# Editing a minibinder against RNA-binding protein EDD69_11650

The target is RNA-binding protein EDD69_11650.

Target sequence: MSYEKVSQAEKIVVGTKQTVRALKEGKVQEVVVAEDADPAIVDKVISLANENNIPVLKVDSMKKLGKVCGIQVGAATVGIIR

Starting binder: SVIFYFLVEDNDDPDDFMEVFVAVDKEKGTANVVFFMDDGTIHTVTIPPQERDEDYIEFIKRIAREKFGLTNITVRLLSVTED

This is the structural model for those sequences.
């Protein structure tokens, strides 16, 4: 899975709650989740994305995902916005 | 570096939560505490090296109370990642 889709995206939302909200609003093109994130958090997002037929991309590291978003800490979930 | 992943939960509404990350720079000793806000903005607080200080949970509770008015909350450590 490539972090490049996130870094090249024109518009993103960062955070699990923010991504869930965007999914419910029908704004999301793709969801990116980190495999080292807590399953209790990311499984909810994955289920919602699947229900809306939105692709879920998995990356291996919350730290790297945060970094490509310009956040020096981390991110568990990112939504790529249409 | 070391990344702590916390969840701040509203005790009255478990679906109302906030993600918080703490990134500790082992070389500089600084910690960046990043709050993912409901409005989509990100709030960052930097802890300097000389403030090794209290439990990150107590720090997060204090900032949540003082800056965001959140008082009836639980802060949970979900994971720790180290490179």
């Amino acid at each position: 899975m490539s972090y490049e889709k996130v870094s090249q995206a024109e518009k993103i939302v960062v955070g699990t709650k923010q991504t869930v909200r965007a999914l419910k609003e029908g704004k999301v093109q793709e969801v990116v989740v980190a495999e080292d994130a807590d399953p209790a958090i990311v499984d909810k997002v994955i289920s919602l994305a699947n229900e809306n037929n939105i692709p879920v991309l998995k990356v291996d590291s919350m730290k790297k995902l945060g970094k490509v978003c310009g956040i020096q800490v981390g991110a568990a979930t990112v939504g790529i916005i249409r | 570096s070391v990344i702590f992943y916390f969840l701040v939960e509203d005790n009255d509404d478990p679906d109302d939560f906030m993600e918080v990350f703490v990134a500790v720079d082992k070389e500089k000793g600084t910690a960046n505490v990043v709050f993912f806000m409901d409005d989509g903005t990100i709030h960052t607080v930097t802890i300097p090296p000389q403030e090794r200080d209290e439990d990150y949970i107590e720090f997060i509770k204090r900032i949540a109370r003082e800056k965001f008015g959140l008082t009836n909350i639980t802060v949970r450590l979900l994971s720790v990642t180290e490179d």

Every structure and binding outcome here comes from prediction, and nothing has been measured.

## Step 1: Phe36Thr and Thr81Glu

Problem: The binder's Phe36, on strand 3, rests against target Val14, Gly15 and Ile71, while its Thr81 only grazes target Asp36 and Met62. Is Phe36Thr with Thr81Glu a predicted upgrade over the incumbent, the best design so far?

Solution: No, it's a steep downgrade. No reliable complex emerges, so there are no new contacts to read. Losing a large ring from a nonpolar patch may hurt, as may adding an acid near target Asp36.

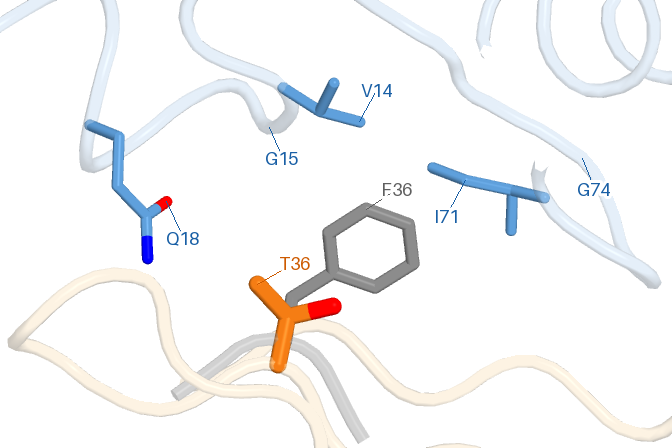
Phe36Thr near target Val14, Gly15 and Ile71, with the old side chain gray, the new one orange and target residues blue. In every panel, a dashed line is a polar contact in that particular model; a bond that most other predictions lack is treated as absent in the text.

## Step 2: Phe17Tyr

Problem: The binder's Phe17, on strand 2, lies against target Thr16 and Lys17, and its backbone hydrogen-bonds to that lysine. If built, would Phe17Tyr beat the incumbent at binding?

Solution: Probably not; they are predicted to be even. Tyrosine keeps the Lys17 interactions, presumably because the ring survives. Contact with target Thr16 fades, as do the binder's Ile3 packing on target Val73 and Asp15 salt bridge to target Lys44. The starting design stays.

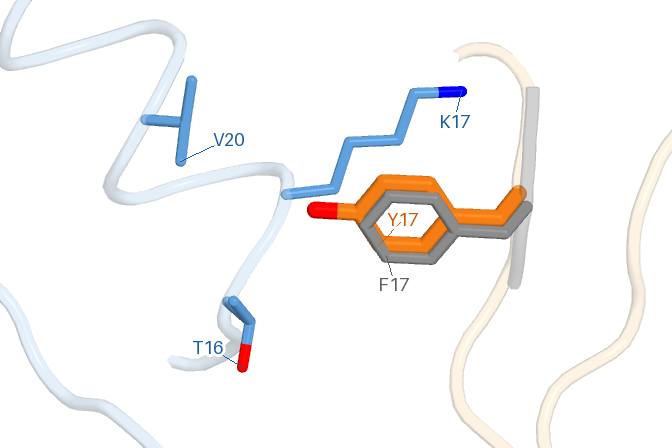
Phe17Tyr beside target Thr16, Lys17 and Val20.

## Step 3: Tyr5His

Problem: On the binder's first strand, Tyr5 touches target Met62 and Ala76. Does Tyr5His sacrifice binding strength?

Solution: No, predicted strength improves, and His5 joins the incumbent. It keeps target Met62 and trades Ala76 for Ile41. The binder's Phe17 and Glu19 also reach that isoleucine, while Leu7 lets go. The smaller ring may let its neighbours settle closer.

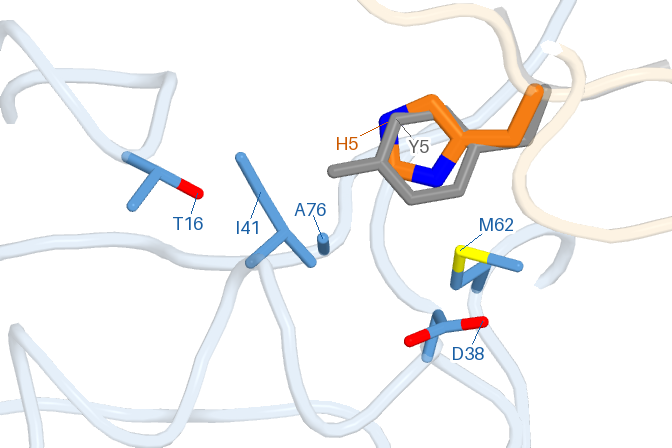
Tyr5His among target Ile41, Met62 and Ala76.

## Step 4: Asp15Glu and Asp83Asn

Problem: In the binder's loops, Asp15 now just brushes target Lys17, and Asp83 forms a salt bridge with target Lys63. Is the Asp15Glu and Asp83Asn variant predicted to be the better binder?

Solution: No, it is predicted to be comparable, and neither edit is kept. The longer Glu15 forms a salt bridge with target Lys44, while neutral Asn83 still touches Lys63 but loses the charge pairing. Gain and loss may cancel, or both may matter little.

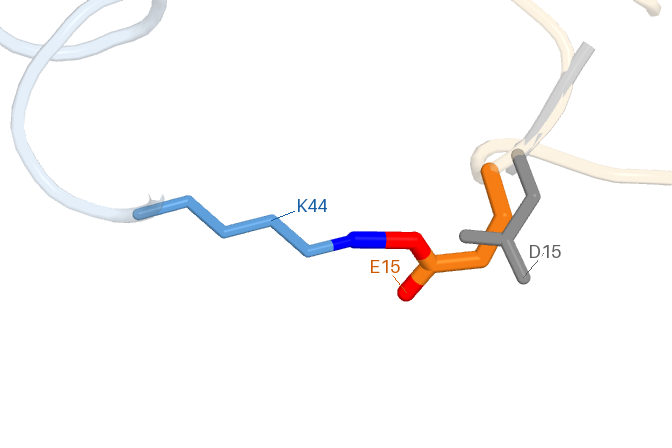
Asp15Glu near target Lys44.

## Step 5: Phe36Trp and Leu78Phe

Problem: The binder's Phe36 covers target Val14, Gly15 and Ile71, and its Leu78, on strand 5, meets target Asp38 and Ile41. Are Phe36Trp and Leu78Phe together harmful or helpful to the complex?

Solution: Very harmful, by prediction, and no dependable binding arrangement appears. Both replacements are bulkier, so crowding is plausible, but either could be responsible.

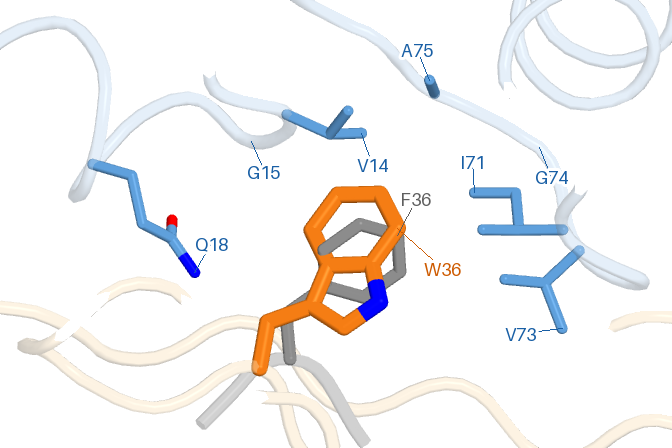
Phe36Trp near target Val14, Gly15, Ile71 and Val73.

## Step 6: Ile3Leu and Phe17Leu

Problem: The binder's Ile3, on strand 1, touches target Lys63. Its Phe17 leans on target Lys17 and Ile41 and makes a backbone hydrogen bond to the lysine. Is Ile3Leu with Phe17Leu an upgrade for binding?

Solution: No, it's a predicted downgrade. Leu3 adds contact with target Val73, but Leu17 hardly reaches target Lys17, and the hydrogen bond disappears. New backbone bonds elsewhere, to target Lys63 and Gln18, don't compensate. The missing ring is the likelier cause, though it isn't isolated.

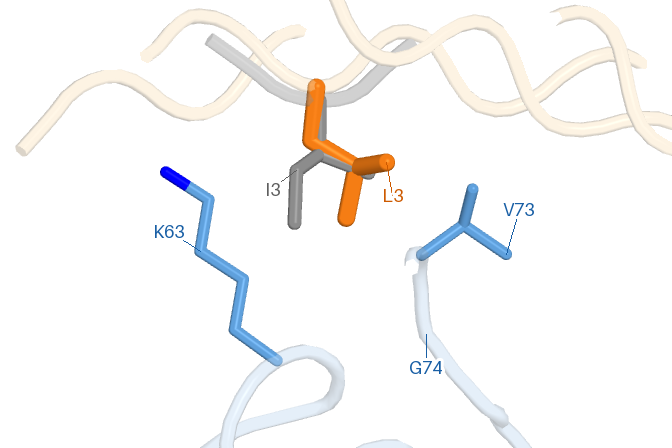
Ile3Leu beside target Lys63, Val73 and Gly74.

## Step 7: Ile3Asp and Phe17Gln

Problem: Again the binder's Ile3 sits against target Lys63, and its Phe17 against target Lys17 and Ile41. Would a variant with Ile3Asp and Phe17Gln outbind the incumbent?

Solution: Probably not; it is expected to fall short. Asp3 gains a salt bridge to target Lys63, but Gln17 only skims target Lys17, and the binder's Phe36 shifts from target Gly15 toward Val73. Both variants lacking a ring at 17 lose their hold there, which suggests the ring matters, although both also alter position 3.

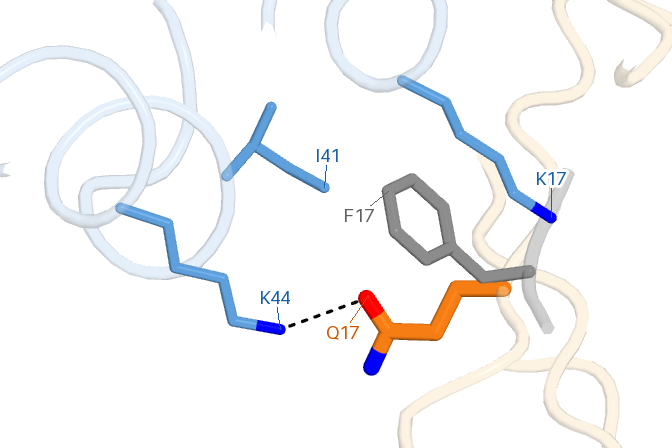
Phe17Gln near target Lys17, Ile41 and Lys44.

## Step 8: Asn32Asp

Problem: The binder's Asn32, on strand 3, makes only glancing contact with target Val73. Does Asn32Asp give up binding strength?

Solution: No, predicted strength is preserved, but with no gain the edit is dropped. Asp32 has no lasting contact with the target, so the new charge probably has little to act on.

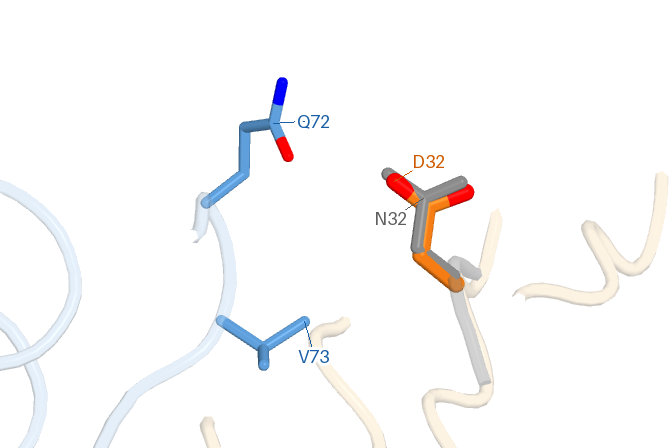
Asn32Asp near target Gln72 and Val73.

## Step 9: Leu78Gln

Problem: The binder's Leu78 nestles against target Asp38 and Ile41. Is Leu78Gln predicted to bind better?

Solution: No, it is predicted to bind worse. Gln78 retains only target Ile41, and the binder's Phe17 and Glu19 both slip off that residue. A polar amide is probably a poorer partner for isoleucine than leucine's hydrocarbon.

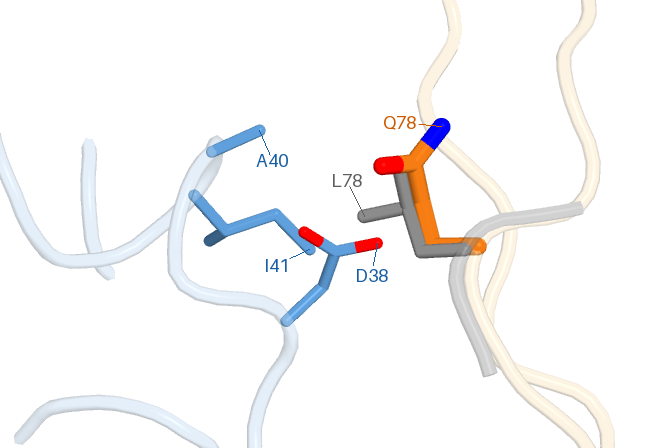
Leu78Gln beside target Asp38, Ala40 and Ile41.

## Step 10: Leu78Asp

Problem: With the binder's Leu78 still against target Asp38 and Ile41, is Leu78Asp harmful or helpful?

Solution: Severely harmful in the prediction. Asp78 touches both residues, but puts a negative charge close to the target's own Asp38. The binder's Phe17 also loses its hold on target Lys17 and Ile41. Repulsion, on top of the lost nonpolar surface, likely explains why this fares worse than glutamine.

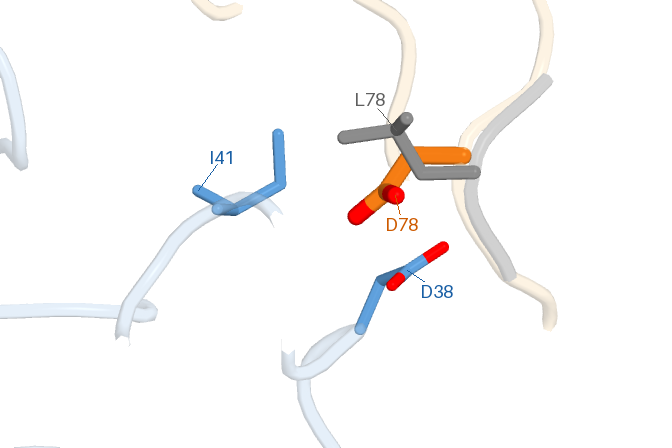
Leu78Asp next to target Asp38 and Ile41.

## Step 11: Glu19Ile and Asp83Lys

Problem: The binder's Glu19, on strand 2, hydrogen-bonds to both the backbone and side chain of target Thr16 and touches Ile41. Its Asp83 pairs with target Lys63. Is Glu19Ile with Asp83Lys an upgrade?

Solution: No, it's a major predicted downgrade, with no trustworthy model of the complex. Isoleucine's side chain cannot hydrogen-bond, and Lys83 would bring a positive charge toward target Lys63. Either change could be costly.

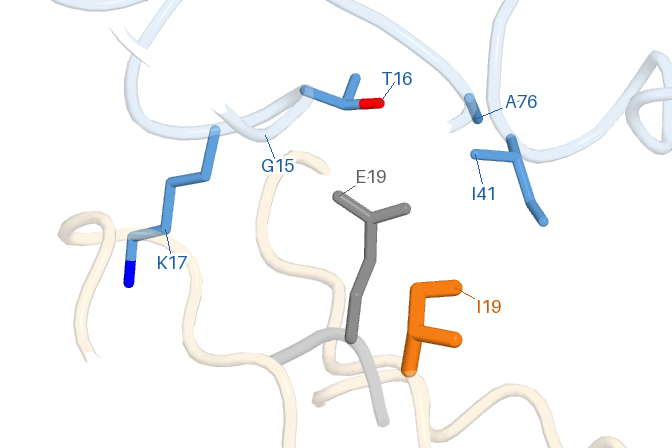
Glu19Ile near target Thr16, Lys17 and Ile41.

## Step 12: Leu78Met

Problem: The binder's Leu78 contacts target Asp38 and Ile41. If built, would Leu78Met bind better than the incumbent?

Solution: Probably not; the prediction is a tie, so leucine stays. Met78 keeps both contacts. The binder's Phe17 and Glu19 leave target Ile41, just as with glutamine, so that loss alone is unlikely to explain step 9. A nonpolar side chain of about leucine's size seems to be what counts.

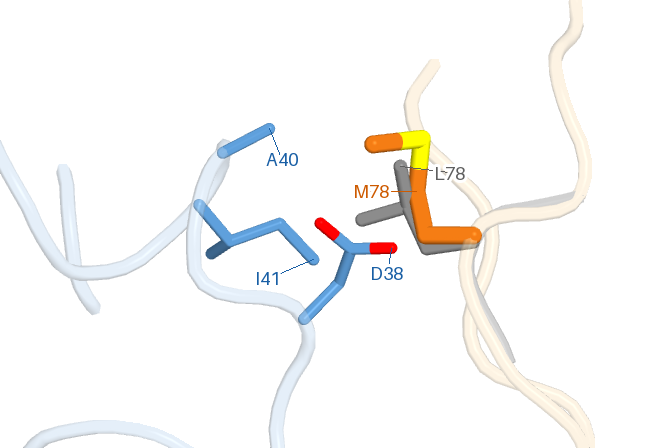
Leu78Met beside target Asp38, Ala40 and Ile41.

## Step 13: Met37Leu and Phe59Glu

Problem: The binder's Met37, on strand 3, hydrogen-bonds through its backbone to target Gln18. Its Phe59, in a helix, has no persistent target contact. Do Met37Leu and Phe59Glu sacrifice binding strength?

Solution: No, computed strength improves, and both edits enter the incumbent. Leu37 keeps the backbone bond, and Glu59 stays clear of the target. The contacts don't explain the gain, and neither edit can be credited alone.

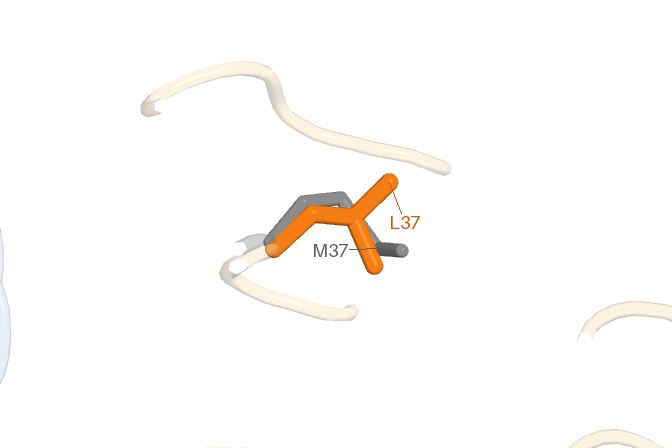
Met37Leu, with no target residue close enough to draw.

## Step 14: Phe21Met

Problem: The binder's Phe21, on strand 2, sits against target Met62 and the loop residues Val73, Gly74 and Ala75. Is Phe21Met predicted to be the better binder?

Solution: No, it is predicted to be far worse. Met21 keeps the loop contacts but misses target Met62, which the binder's His5 also loses. The binder's Phe36 leaves target Gly15, though it gains a backbone bond to Gln18. A broad, rigid ring probably fills this space as a slim, flexible chain cannot.

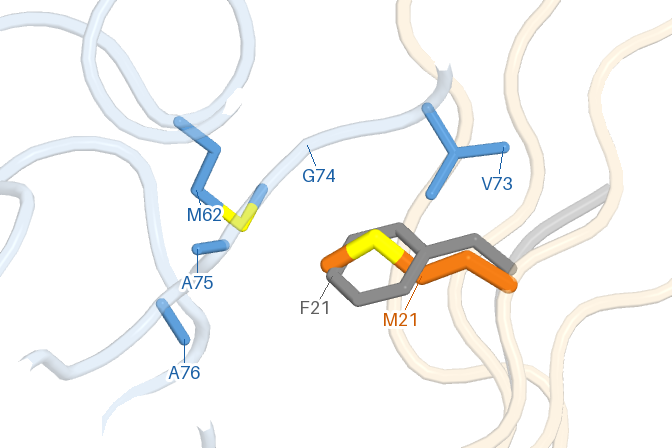
Phe21Met among target Met62, Val73, Gly74 and Ala75.

## Step 15: Phe36Asn

Problem: The binder's Phe36 lies across target Val14, Gly15 and Ile71. Does Phe36Asn harm or help the complex?

Solution: It is predicted to harm it. Asn36 hydrogen-bonds to target Gln18 and the backbone of Val14, but the ring's packing is gone, and the binder's Ile42 loses target Ile71. The new bonds apparently cannot replace that nonpolar cover. Since tryptophan also lost, albeit with a second edit, the fit may be specific to phenylalanine.

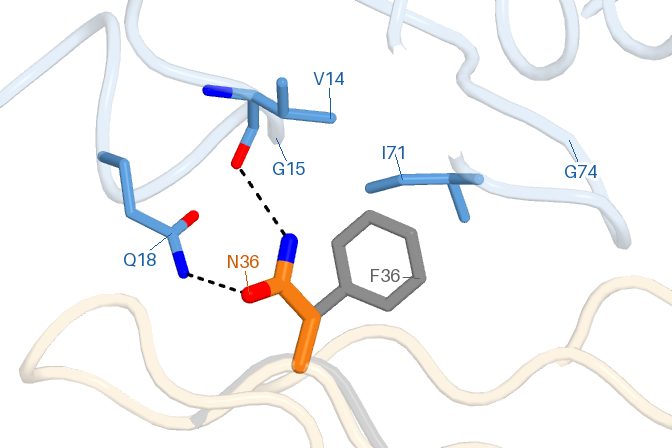
Phe36Asn near target Val14, Gln18 and Ile71.

## Step 16: Ile3Gln

Problem: The binder's Ile3 now touches target Lys63 and Val73. Is Ile3Gln an upgrade over the incumbent?

Solution: Yes, it's a predicted upgrade, and it is kept. Gln3 leaves target Lys63, stays against Val73 and hydrogen-bonds to the backbone of Gly74. The binder's Phe36 also picks up target Val73. Glutamine seems to offer both the length to pack and a polar tip for the loop's backbone.

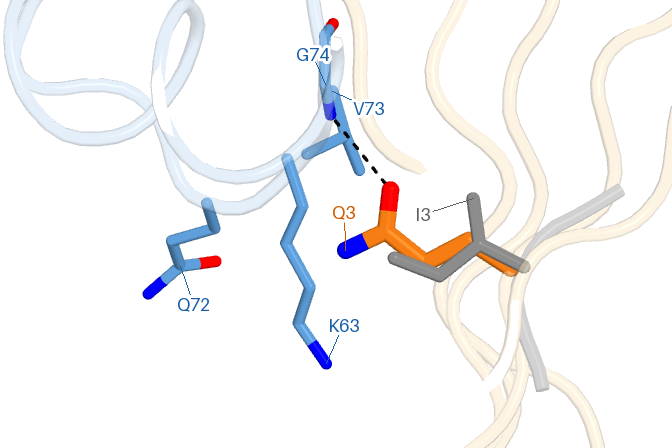
Ile3Gln beside target Lys63, Val73 and Gly74.

## Step 17: Phe17Tyr and Ile42Leu

Problem: The binder's Phe17 rests on target Lys17 and Ile41, with a backbone bond to the lysine. Its Ile42, on strand 4, touches target Ile71. Would Phe17Tyr with Ile42Leu beat the incumbent at binding?

Solution: Most likely, yes, according to the prediction, and both edits stay. Tyr17 and Leu42 keep their predecessors' contacts, while the binder's Gln3 gains target Lys63 and its Leu7 regains target Ile41. The fit may be snugger overall. Phe17Tyr alone was neutral in step 2, but that was a different background, so Leu42 cannot simply take the credit.

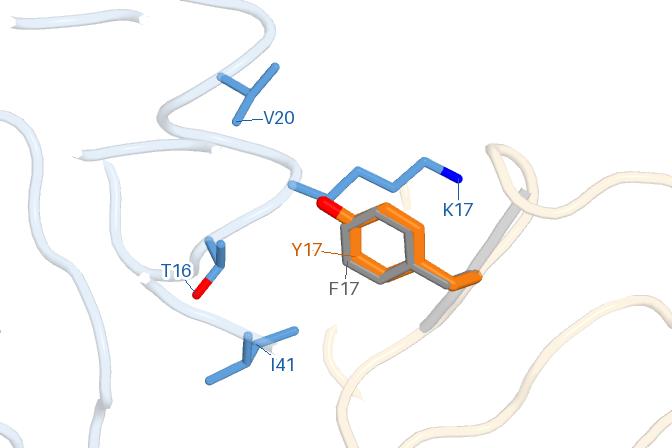
Phe17Tyr near target Thr16, Lys17 and Ile41.

## The overall best design

The best design carries Ile3Gln, Tyr5His, Phe17Tyr, Met37Leu, Ile42Leu and Phe59Glu. It is predicted to bind far better than the start, with a confidently modelled interface.

Final sequence: SVQFHFLVEDNDDPDDYMEVFVAVDKEKGTANVVFFLDDGTLHTVTIPPQERDEDYIEEIKRIAREKFGLTNITVRLLSVTED

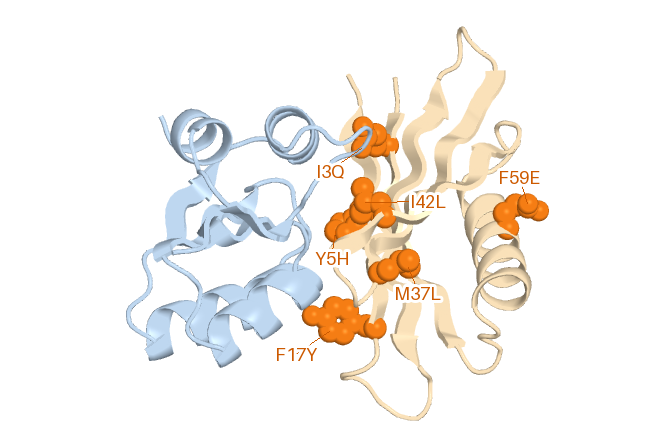
The whole final complex, with the target pale blue, the binder pale orange and side chains that differ from the start as orange spheres.

## What this target wants

The predictions favor a binder whose strands cover the target's nonpolar patches. Phenylalanine suits binder position 21, against target Met62 and the Val73 to Ala75 loop, and position 36, over target Val14, Gly15 and Ile71. Position 17 appears to want an aromatic ring against target Lys17 and Ile41, and position 78 wants leucine or methionine.

Polar side chains are favored in particular places: glutamine at binder position 3 for the backbone of target Gly74, and histidine at 5 between target Ile41 and Met62. The binder's Glu19, bonded to target Thr16, looks worth keeping, though it was never edited alone.

The predictions argue against trading the rings at 21 and 36 for smaller side chains, and against polar residues at 78, above all an acid beside target Asp38. Added bulk at 36 and 78 together also fares badly. New salt bridges or hydrogen bonds did not rescue the variants that gave up a ring's packing.